# Designing a nanobody against a PABC domain

The target is a PABC domain-containing protein from Adineta, and the sequence may cover just one domain of it.

Target sequence: MSSLASELASISSPEQQKEFLGNKLFPLVLERVKHPDITSKVTGELLELDNDELCRLIDSQDALSAKIDEVKAEIEACEPLSFPK

The binder is a nanobody, with three variable loops (CDR1, CDR2 and CDR3) on a framework, numbered sequentially along its chain.

Starting sequence: QVQLQESGGGLVQAGGSLRLSCAASGQTSSTEIMGWFRQAPGKEREFVALIELSDGSTYYADSVQGRFTISRDNAETTVYLQMNSLKPEDTAVYYCAAINLVLGRPPPGLLYWGQGTQVTVSS

The two are predicted to dock like this:
């Protein structure tokens, strides 16, 4: 059992759980995406996933990287002028 | 809303050191991540360092790892960037950033930026 899942279980508020996960995700997404505004958008979309899935992604670099690329592509399709060429 | 004020920039010789400061004010209670980005002329703004205010975890760009240290002062919501072994390629405007994850506001995960402070490293 990862320490992330244990720490999350100690948080009773669903909103605070999402904030906790978002704070863990943001630097990991930034490392992949490099652009701070895009990082914020991708992190926000990732937070729509179930908390169990988010814990799995945070614990797996390959799974997280694949999901980041997928979400970034979805945002690009909807907001193409938001991405630098 | 969060306001950020940077200080500590200037001109320094290669191999020298500078310490940047960033004071946050306003609605800082939901700010959990602060850090530094930089922008050299003709380049995109790039990540330098982040710190998670809750547990002190730090993250650095590869280009500054081992030379720069981010730290914090919880009493005043202030972060610092200690820059050692400076190189001419570190020359840039350095921006403080604060990440405010406010759920229920589209889009979540807002970035707030300071005005920037110039760091110039001469060879």
């Amino acid at each position: 059992m990862s320490s992330l899942a244990s720490e999350l279980a100690s948080i009773s508020s669903p909103e605070q759980q999402k904030e906790f996960l978002g704070n863990k995700l943001f630097p990991l997404v930034l490392e992949r995406v490099k652009h701070p505004d895009i990082t914020s958008k991708v992190t926000g979309e990732l937070l729509e996933l179930d908390n169990d899935e988010l814990c799995r992604l945070i614990d797996s670099q390959d799974a997280l990287s694949a999901k980041i690329d997928e979400v970034k592509a979805e945002i690009e399709a909807c907001e193409p002028l938001s991405f630098p060429k | 809303q969060v306001q950020l004020q940077e200080s500590g920039g200037g001109l320094v010789q290669a191999g020298g050191s500078l310490r940047l400061s960033c004071a946050a004010s306003g609605q800082t209670s939901s700010t959990e991540i602060m850090g530094w980005f930089r922008q050299a002329p003709g380049k995109e703004r790039e990540f330098v360092a982040l710190i998670e205010l809750s547990d002190g975890s730090t993250y650095y760009a590869d280009s500054v790892q081992g030379r720069f240290t981010i730290s914090r002062d919880n009493a005043e919501t202030t972060v610092y960037l200690q820059m050692n072994s400076l190189k001419p390629e570190d020359t840039a405007v350095y921006y403080c950033a604060a990440i405010n994850l406010v759920l229920g506001r589209p889009p979540p995960g807002l970035l707030y930026w300071g005005q920037g402070t110039q760091v110039t490293v001469s060879s």

The site is mostly helical and includes target residues E15, K18, E19, G22, N23, K24, F26, P27, L30, P36, D37, S40, K41, T43 and G44. All structures and outcomes here are computed, and none has been tested in the laboratory.

Each step mutates the incumbent, the best design so far, and is compared with it. The first incumbent is the starting design, which the model cannot place reliably on the target.

## Step 1: position 105

Q: What does R to A at position 105 do? This CDR3 arginine has no known contacts, since the binder's placement is uncertain.

A: Predicted binding stays about the same, and the incumbent stands. Removing the long, positive side chain leaves the placement just as unclear.

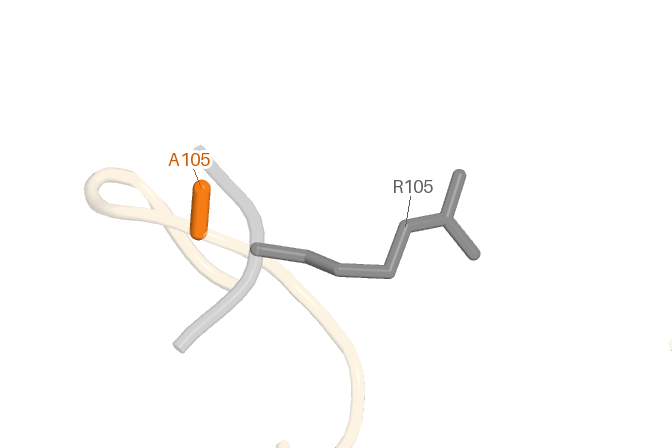
R to A at position 105, with no target residue close enough to draw; close-ups show old side chains in gray, new ones in orange and target residues in blue. Dashes in these pictures mark polar contacts in a single prediction; a bond that most other predictions lack is treated as absent in the text.

## Step 2: position 59

Q: CDR2's Y59 also lacks an established partner. How does Y to S at position 59 fare?

A: Predicted binding is weaker, so tyrosine stays. Serine offers much less surface, but with neither design reliably placed, no contact explains the loss.

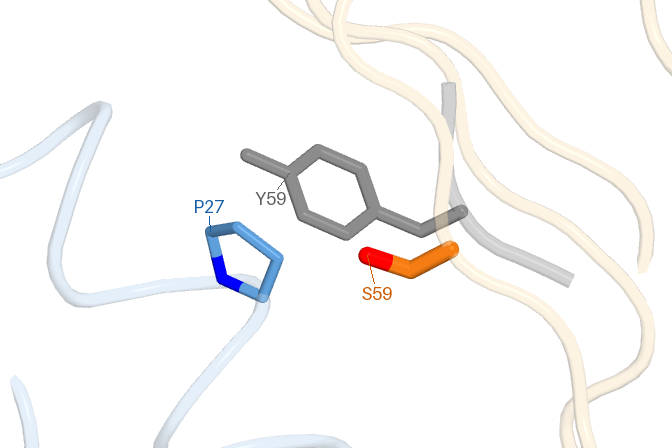
Y to S at position 59, beside target P27.

## Step 3: positions 33 and 50

Q: What follows from I to Y at position 33, in CDR1, with L to D at position 50, in CDR2? Neither old residue has dependable contacts.

A: The pair is predicted to diminish binding and is dropped. The placement remains uncertain, and the added bulk cannot be separated from the added charge.

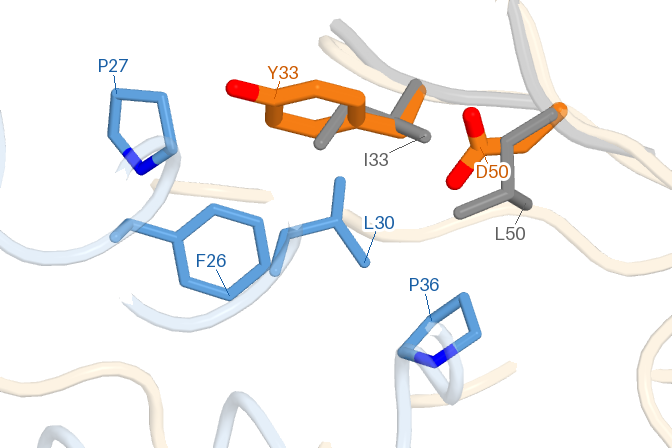
I to Y at position 33 and L to D at position 50 near target F26, P27, L30 and P36, with the old binder overlaid on the new pose.

## Step 4: positions 99 and 109

Q: CDR3's I99 and G109 have no defined contacts. What about I to Y at position 99 with G to L at position 109?

A: Predicted binding hardly changes, and neither mutation is kept. Y99 does rest against target F26, while L109 meets target F26, S40 and T43 and forms a backbone hydrogen bond to S40. Plausible contacts alone do not guarantee a better design.

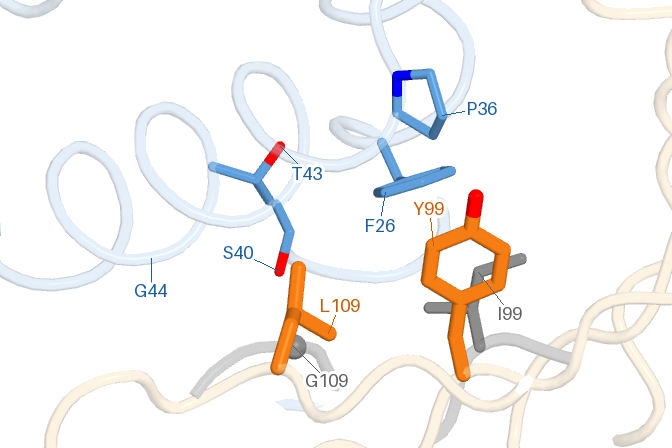
I to Y at position 99 and G to L at position 109, with target F26, P36, S40, T43 and G44.

## Step 5: position 55

Q: What does D to L at position 55 do to CDR2, where the aspartate has no identifiable partner?

A: The variant is less likely to bind, by the model, and is set aside. It trades a negative charge for a hydrophobic group, but has no reliable pose to suggest a reason.

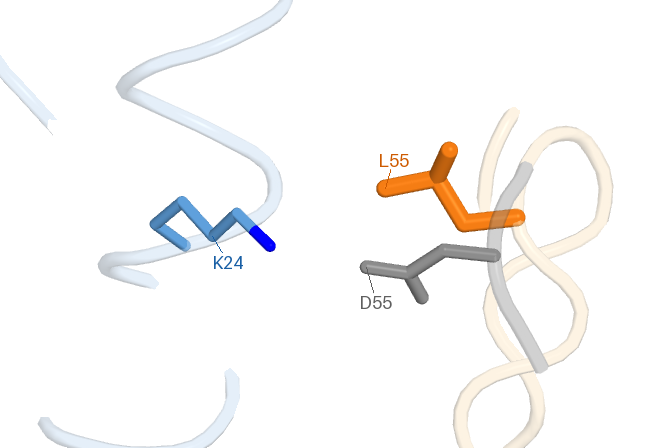
D to L at position 55, near target K24.

## Step 6: position 55

Q: And D to E at position 55, which lengthens the same side chain while keeping its charge?

A: Predicted binding is essentially level, so D55 remains. The longer acid seems tolerated, though the binder still finds no settled position.

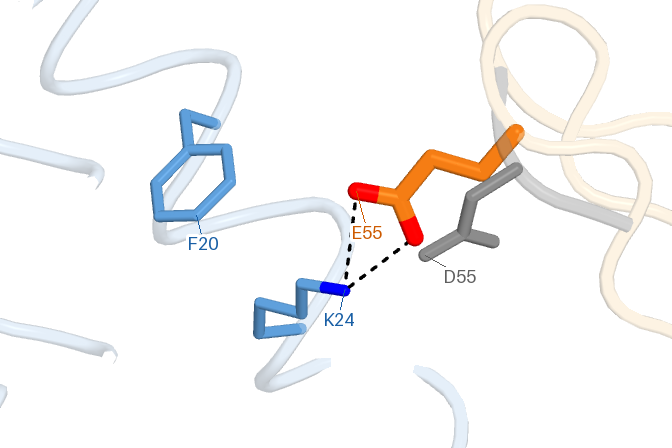
D to E at position 55, with target F20 and K24.

## Step 7: position 59

Q: With Y59's contacts still unknown, what comes of Y to L at position 59?

A: There is little difference in predicted binding, and the incumbent holds. The pose stays unresolved. Since leucine is tolerated where serine was not, hydrophobic bulk may matter more here than the aromatic ring.

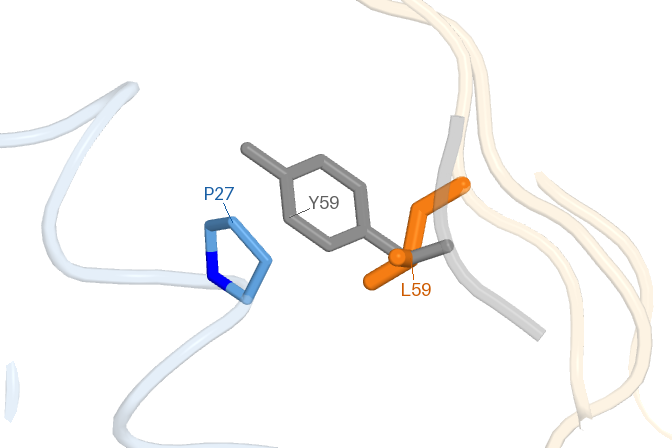
Y to L at position 59, beside target P27.

## Step 8: positions 50, 101 and 111

Q: Three leucines without assigned contacts change: L to W at position 50 in CDR2, and L to K at position 101 and L to Y at position 111 in CDR3. What happens?

A: Predicted binding weakens, and all three leucines stay. With no trustworthy pose and several mutations at once, the cause cannot be singled out.

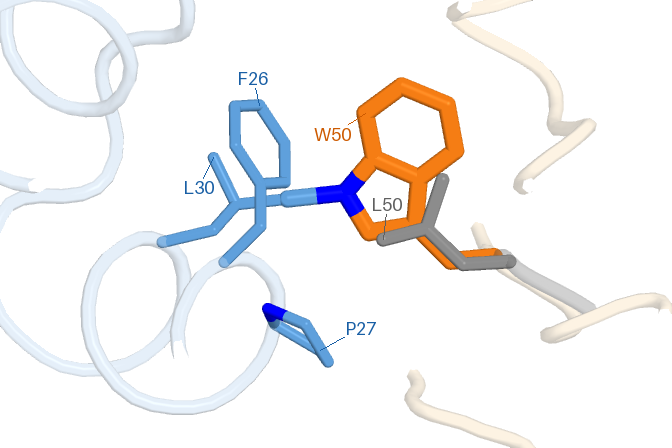
L to W at position 50, with target F26, P27 and L30.

## Step 9: position 111

Q: How does L to F at position 111 fare by itself, replacing a leucine with no known partner?

A: It leaves predicted binding much as it was and is not adopted. F111 lies against target F26 and P36, suitable nonpolar neighbours, yet brings no clear benefit.

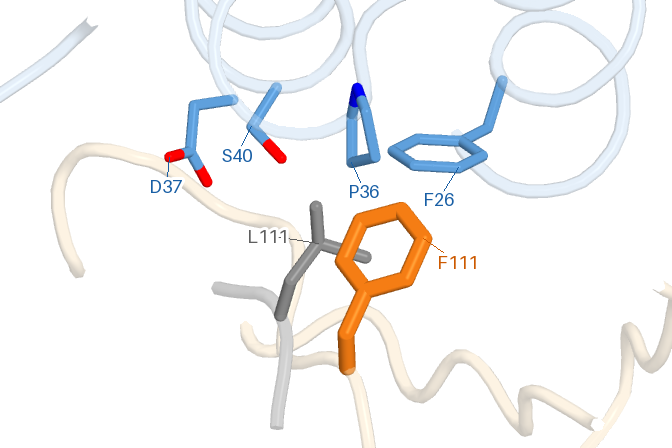
L to F at position 111, with target F26, P36, D37 and S40.

## Step 10: positions 32, 33 and 55

Q: What of E to D at position 32 and I to L at position 33, both in CDR1, plus D to V at position 55? None of the old residues has firm contacts.

A: The trio is predicted to boost binding and becomes the incumbent. The binder now takes a defined pose, with L33 against target F26. D32 sits near the like-charged target E19, and V55 makes no consistent contact. Leucine on an aromatic ring is an appealing explanation, but this step cannot divide the credit.

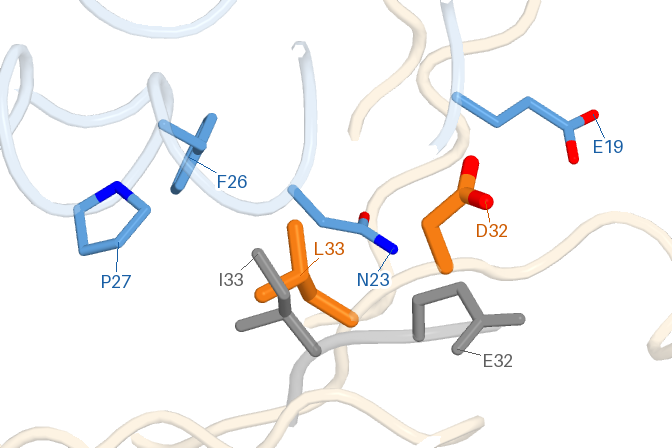
E to D at position 32 and I to L at position 33, with target E19, N23, F26 and P27.

## Step 11: position 105

Q: In this pose, binder R105 has no lasting contact with the target. What does R to N at position 105 do?

A: Predicted binding is stronger, and N105 is carried forward. It makes no lasting contact either, so the interface does not explain the gain. An effect on loop shape or overall charge is possible.

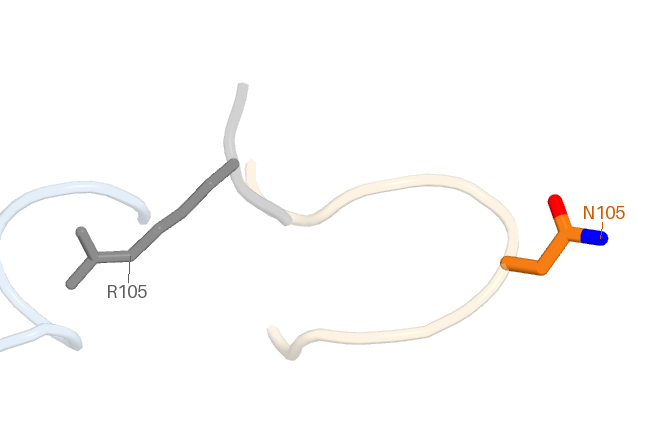
R to N at position 105, with the old binder overlaid on the new pose and no target residue near enough to draw.

## Step 12: positions 33 and 103

Q: Binder L33 leans on target F26, and CDR3's L103 only grazes target E48. What follows from L to N at position 33 with L to H at position 103?

A: Predicted binding is far weaker, and both are rejected. The model can no longer place the binder reliably. A polar asparagine probably suits F26 poorly, though the histidine may share the blame.

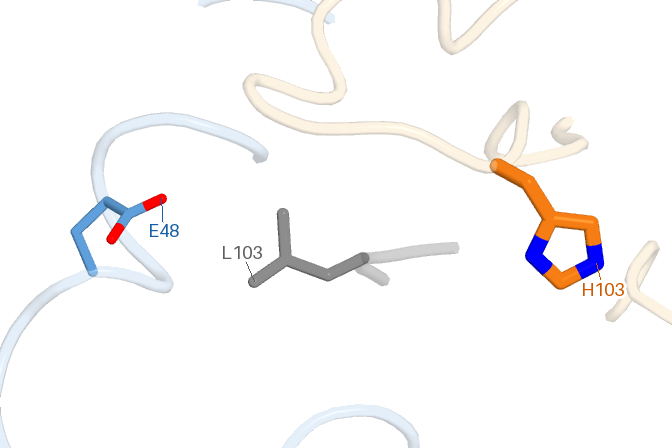
L to H at position 103 near target E48, with the variant overlaid on the earlier design's pose.

## Step 13: position 32

Q: Binder D32 lies close to target E19, and both are negative. How does D to E at position 32 fare?

A: The mutation is predicted to diminish binding, so D32 stays. E32 and L33 now touch target N23, but binder E52 loses its contact with N23, and framework W113 loses a hydrogen bond to target D37. The longer side chain may nudge the binder out of register.

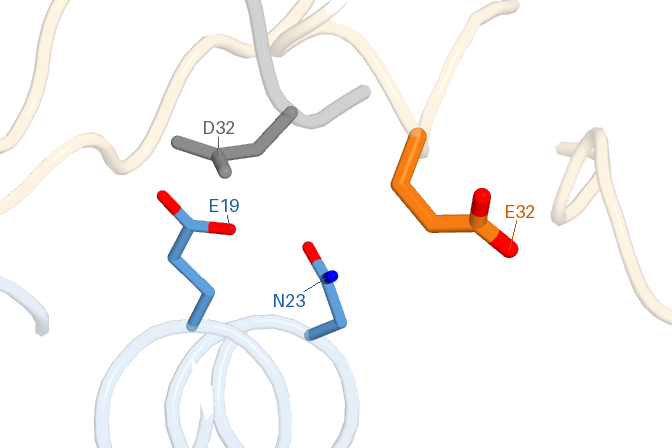
D to E at position 32, with target E19 and N23.

## Step 14: position 109

Q: Binder G109 forms a backbone hydrogen bond to target S40. What does G to F at position 109 do?

A: By the model, this variant is more likely to bind, and it takes over as incumbent. F109 keeps the hydrogen bond and nestles against target G22, F26, S40 and T43, probably filling space that glycine left open.

The pose also shifts. Binder D32 leaves target E19 and hydrogen-bonds to N23, L50 reaches target P27, and L101 gives up target G22 and F26. Leucine at 109 brought no gain in step 4, but it came with another mutation in a different background.

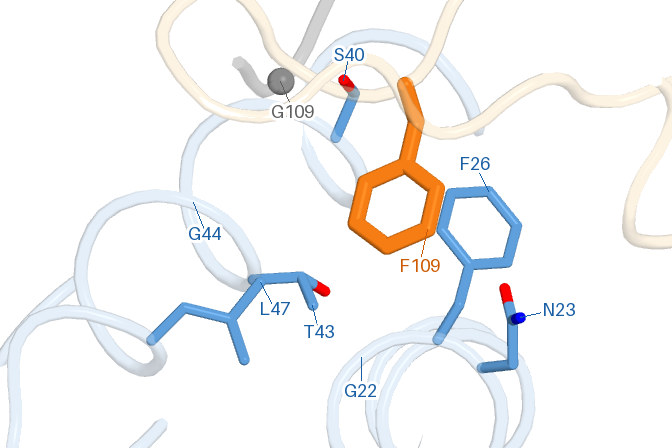
G to F at position 109, among target G22, N23, F26, S40, T43, G44 and L47.

## Step 15: positions 31 and 106

Q: Neither CDR1's T31 nor CDR3's P106 consistently touches the target. What about T to L at position 31 with P to N at position 106?

A: Together they are predicted to boost binding, and both are kept. Neither new residue makes a regular contact, but L101 regains target G22 and P107 meets target K41. Removing a proline may let CDR3 settle differently, although neither mutation is tested alone.

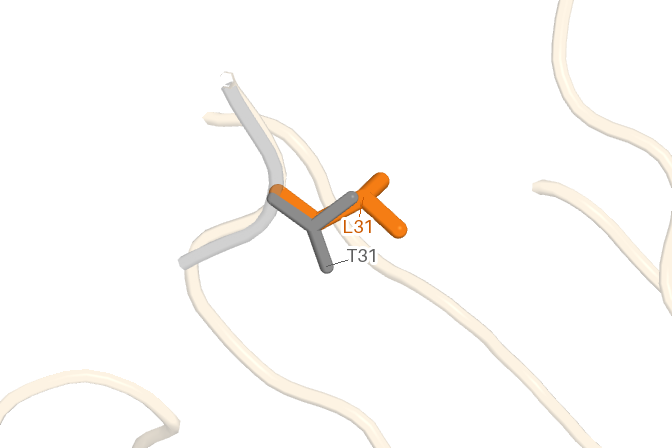
T to L at position 31, with no target residue within drawing range.

## Step 16: position 33

Q: Binder L33 still rests on target F26. What comes of L to V at position 33?

A: Predicted binding falls sharply, and leucine is retained. V33 merely brushes target N23, and binder E52 loses its contact with that residue. Valine is shorter and branches next to the backbone, so it probably cannot reach F26. Being hydrophobic appears not to be enough.

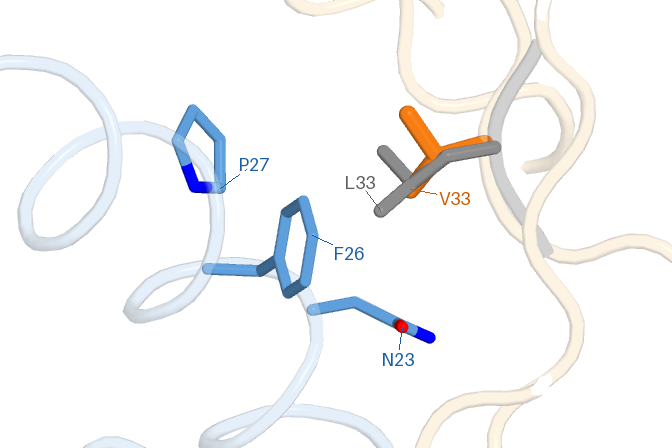
L to V at position 33, with target N23, F26 and P27.

## Step 17: position 109

Q: Binder F109 contacts target G22, F26, S40 and T43. What does F to G at position 109 do in the present background?

A: Predicted binding is weaker, so F109 stays. The backbone hydrogen bond to S40 survives, but the pose shifts and L101 moves onto target F26 and T43. D32 leaves target N23 for the vicinity of E19, and L50 loses target P27. This mirrors step 14 and suggests that the ring helps position the whole binder.

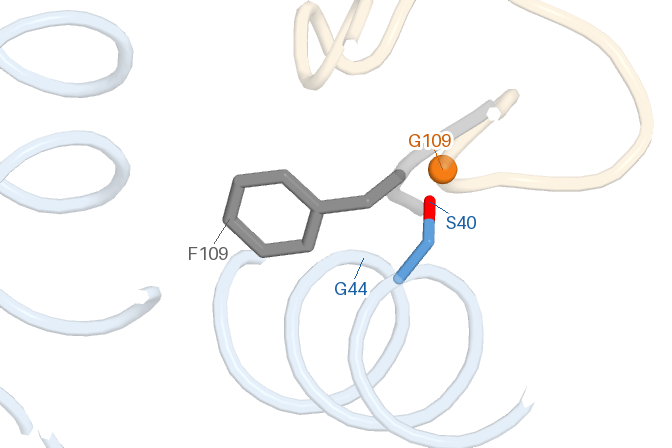
F to G at position 109 near target S40 and G44, with the old binder overlaid on the new pose.

## The final design

The best design is the incumbent from step 15. Its predicted binding is far stronger than the start's, and its interface is modelled with confidence.

Final sequence: QVQLQESGGGLVQAGGSLRLSCAASGQTSSLDLMGWFRQAPGKEREFVALIELSVGSTYYADSVQGRFTISRDNAETTVYLQMNSLKPEDTAVYYCAAINLVLGNNPPFLLYWGQGTQVTVSS

It carries L31, D32, L33, V55, N105, N106 and F109 in place of the starting residues.

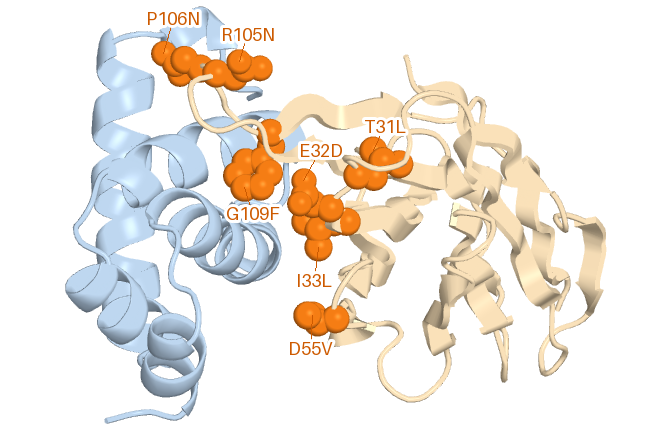
The final complex, with the target in pale blue, the binder in pale orange and side chains that differ from the start as orange spheres.

## What the target wants

The predictions favor hydrophobic cover around target F26, supplied by binder L33, L50, I99 and F109. The clearest preferences are for leucine's reach at 33 and a large ring at 109, where the backbone also hydrogen-bonds to target S40.

Nonpolar contacts extend outward. Binder L50 and Y59 meet target P27, F37 and F47 cover target L30, and F37, L111 and W113 surround target P36. In CDR3, L101 and L103 lie along the target's helical stretch from E15 to G22, while P107 and P108 meet S40, K41 and G44. Most of these positions were never varied alone.

On the polar side, the model favors a short acid at binder position 32, hydrogen-bonded to target N23. Target K24 takes a salt bridge from binder E52 and a hydrogen bond from S57. Away from direct contact, asparagine is preferred to arginine at 105.

The predictions argue against valine at 33, glutamate at 32, glycine at 109 and, in the starting background, serine at 59. Polar replacements for the interface leucines also look risky, though they appeared only in combinations.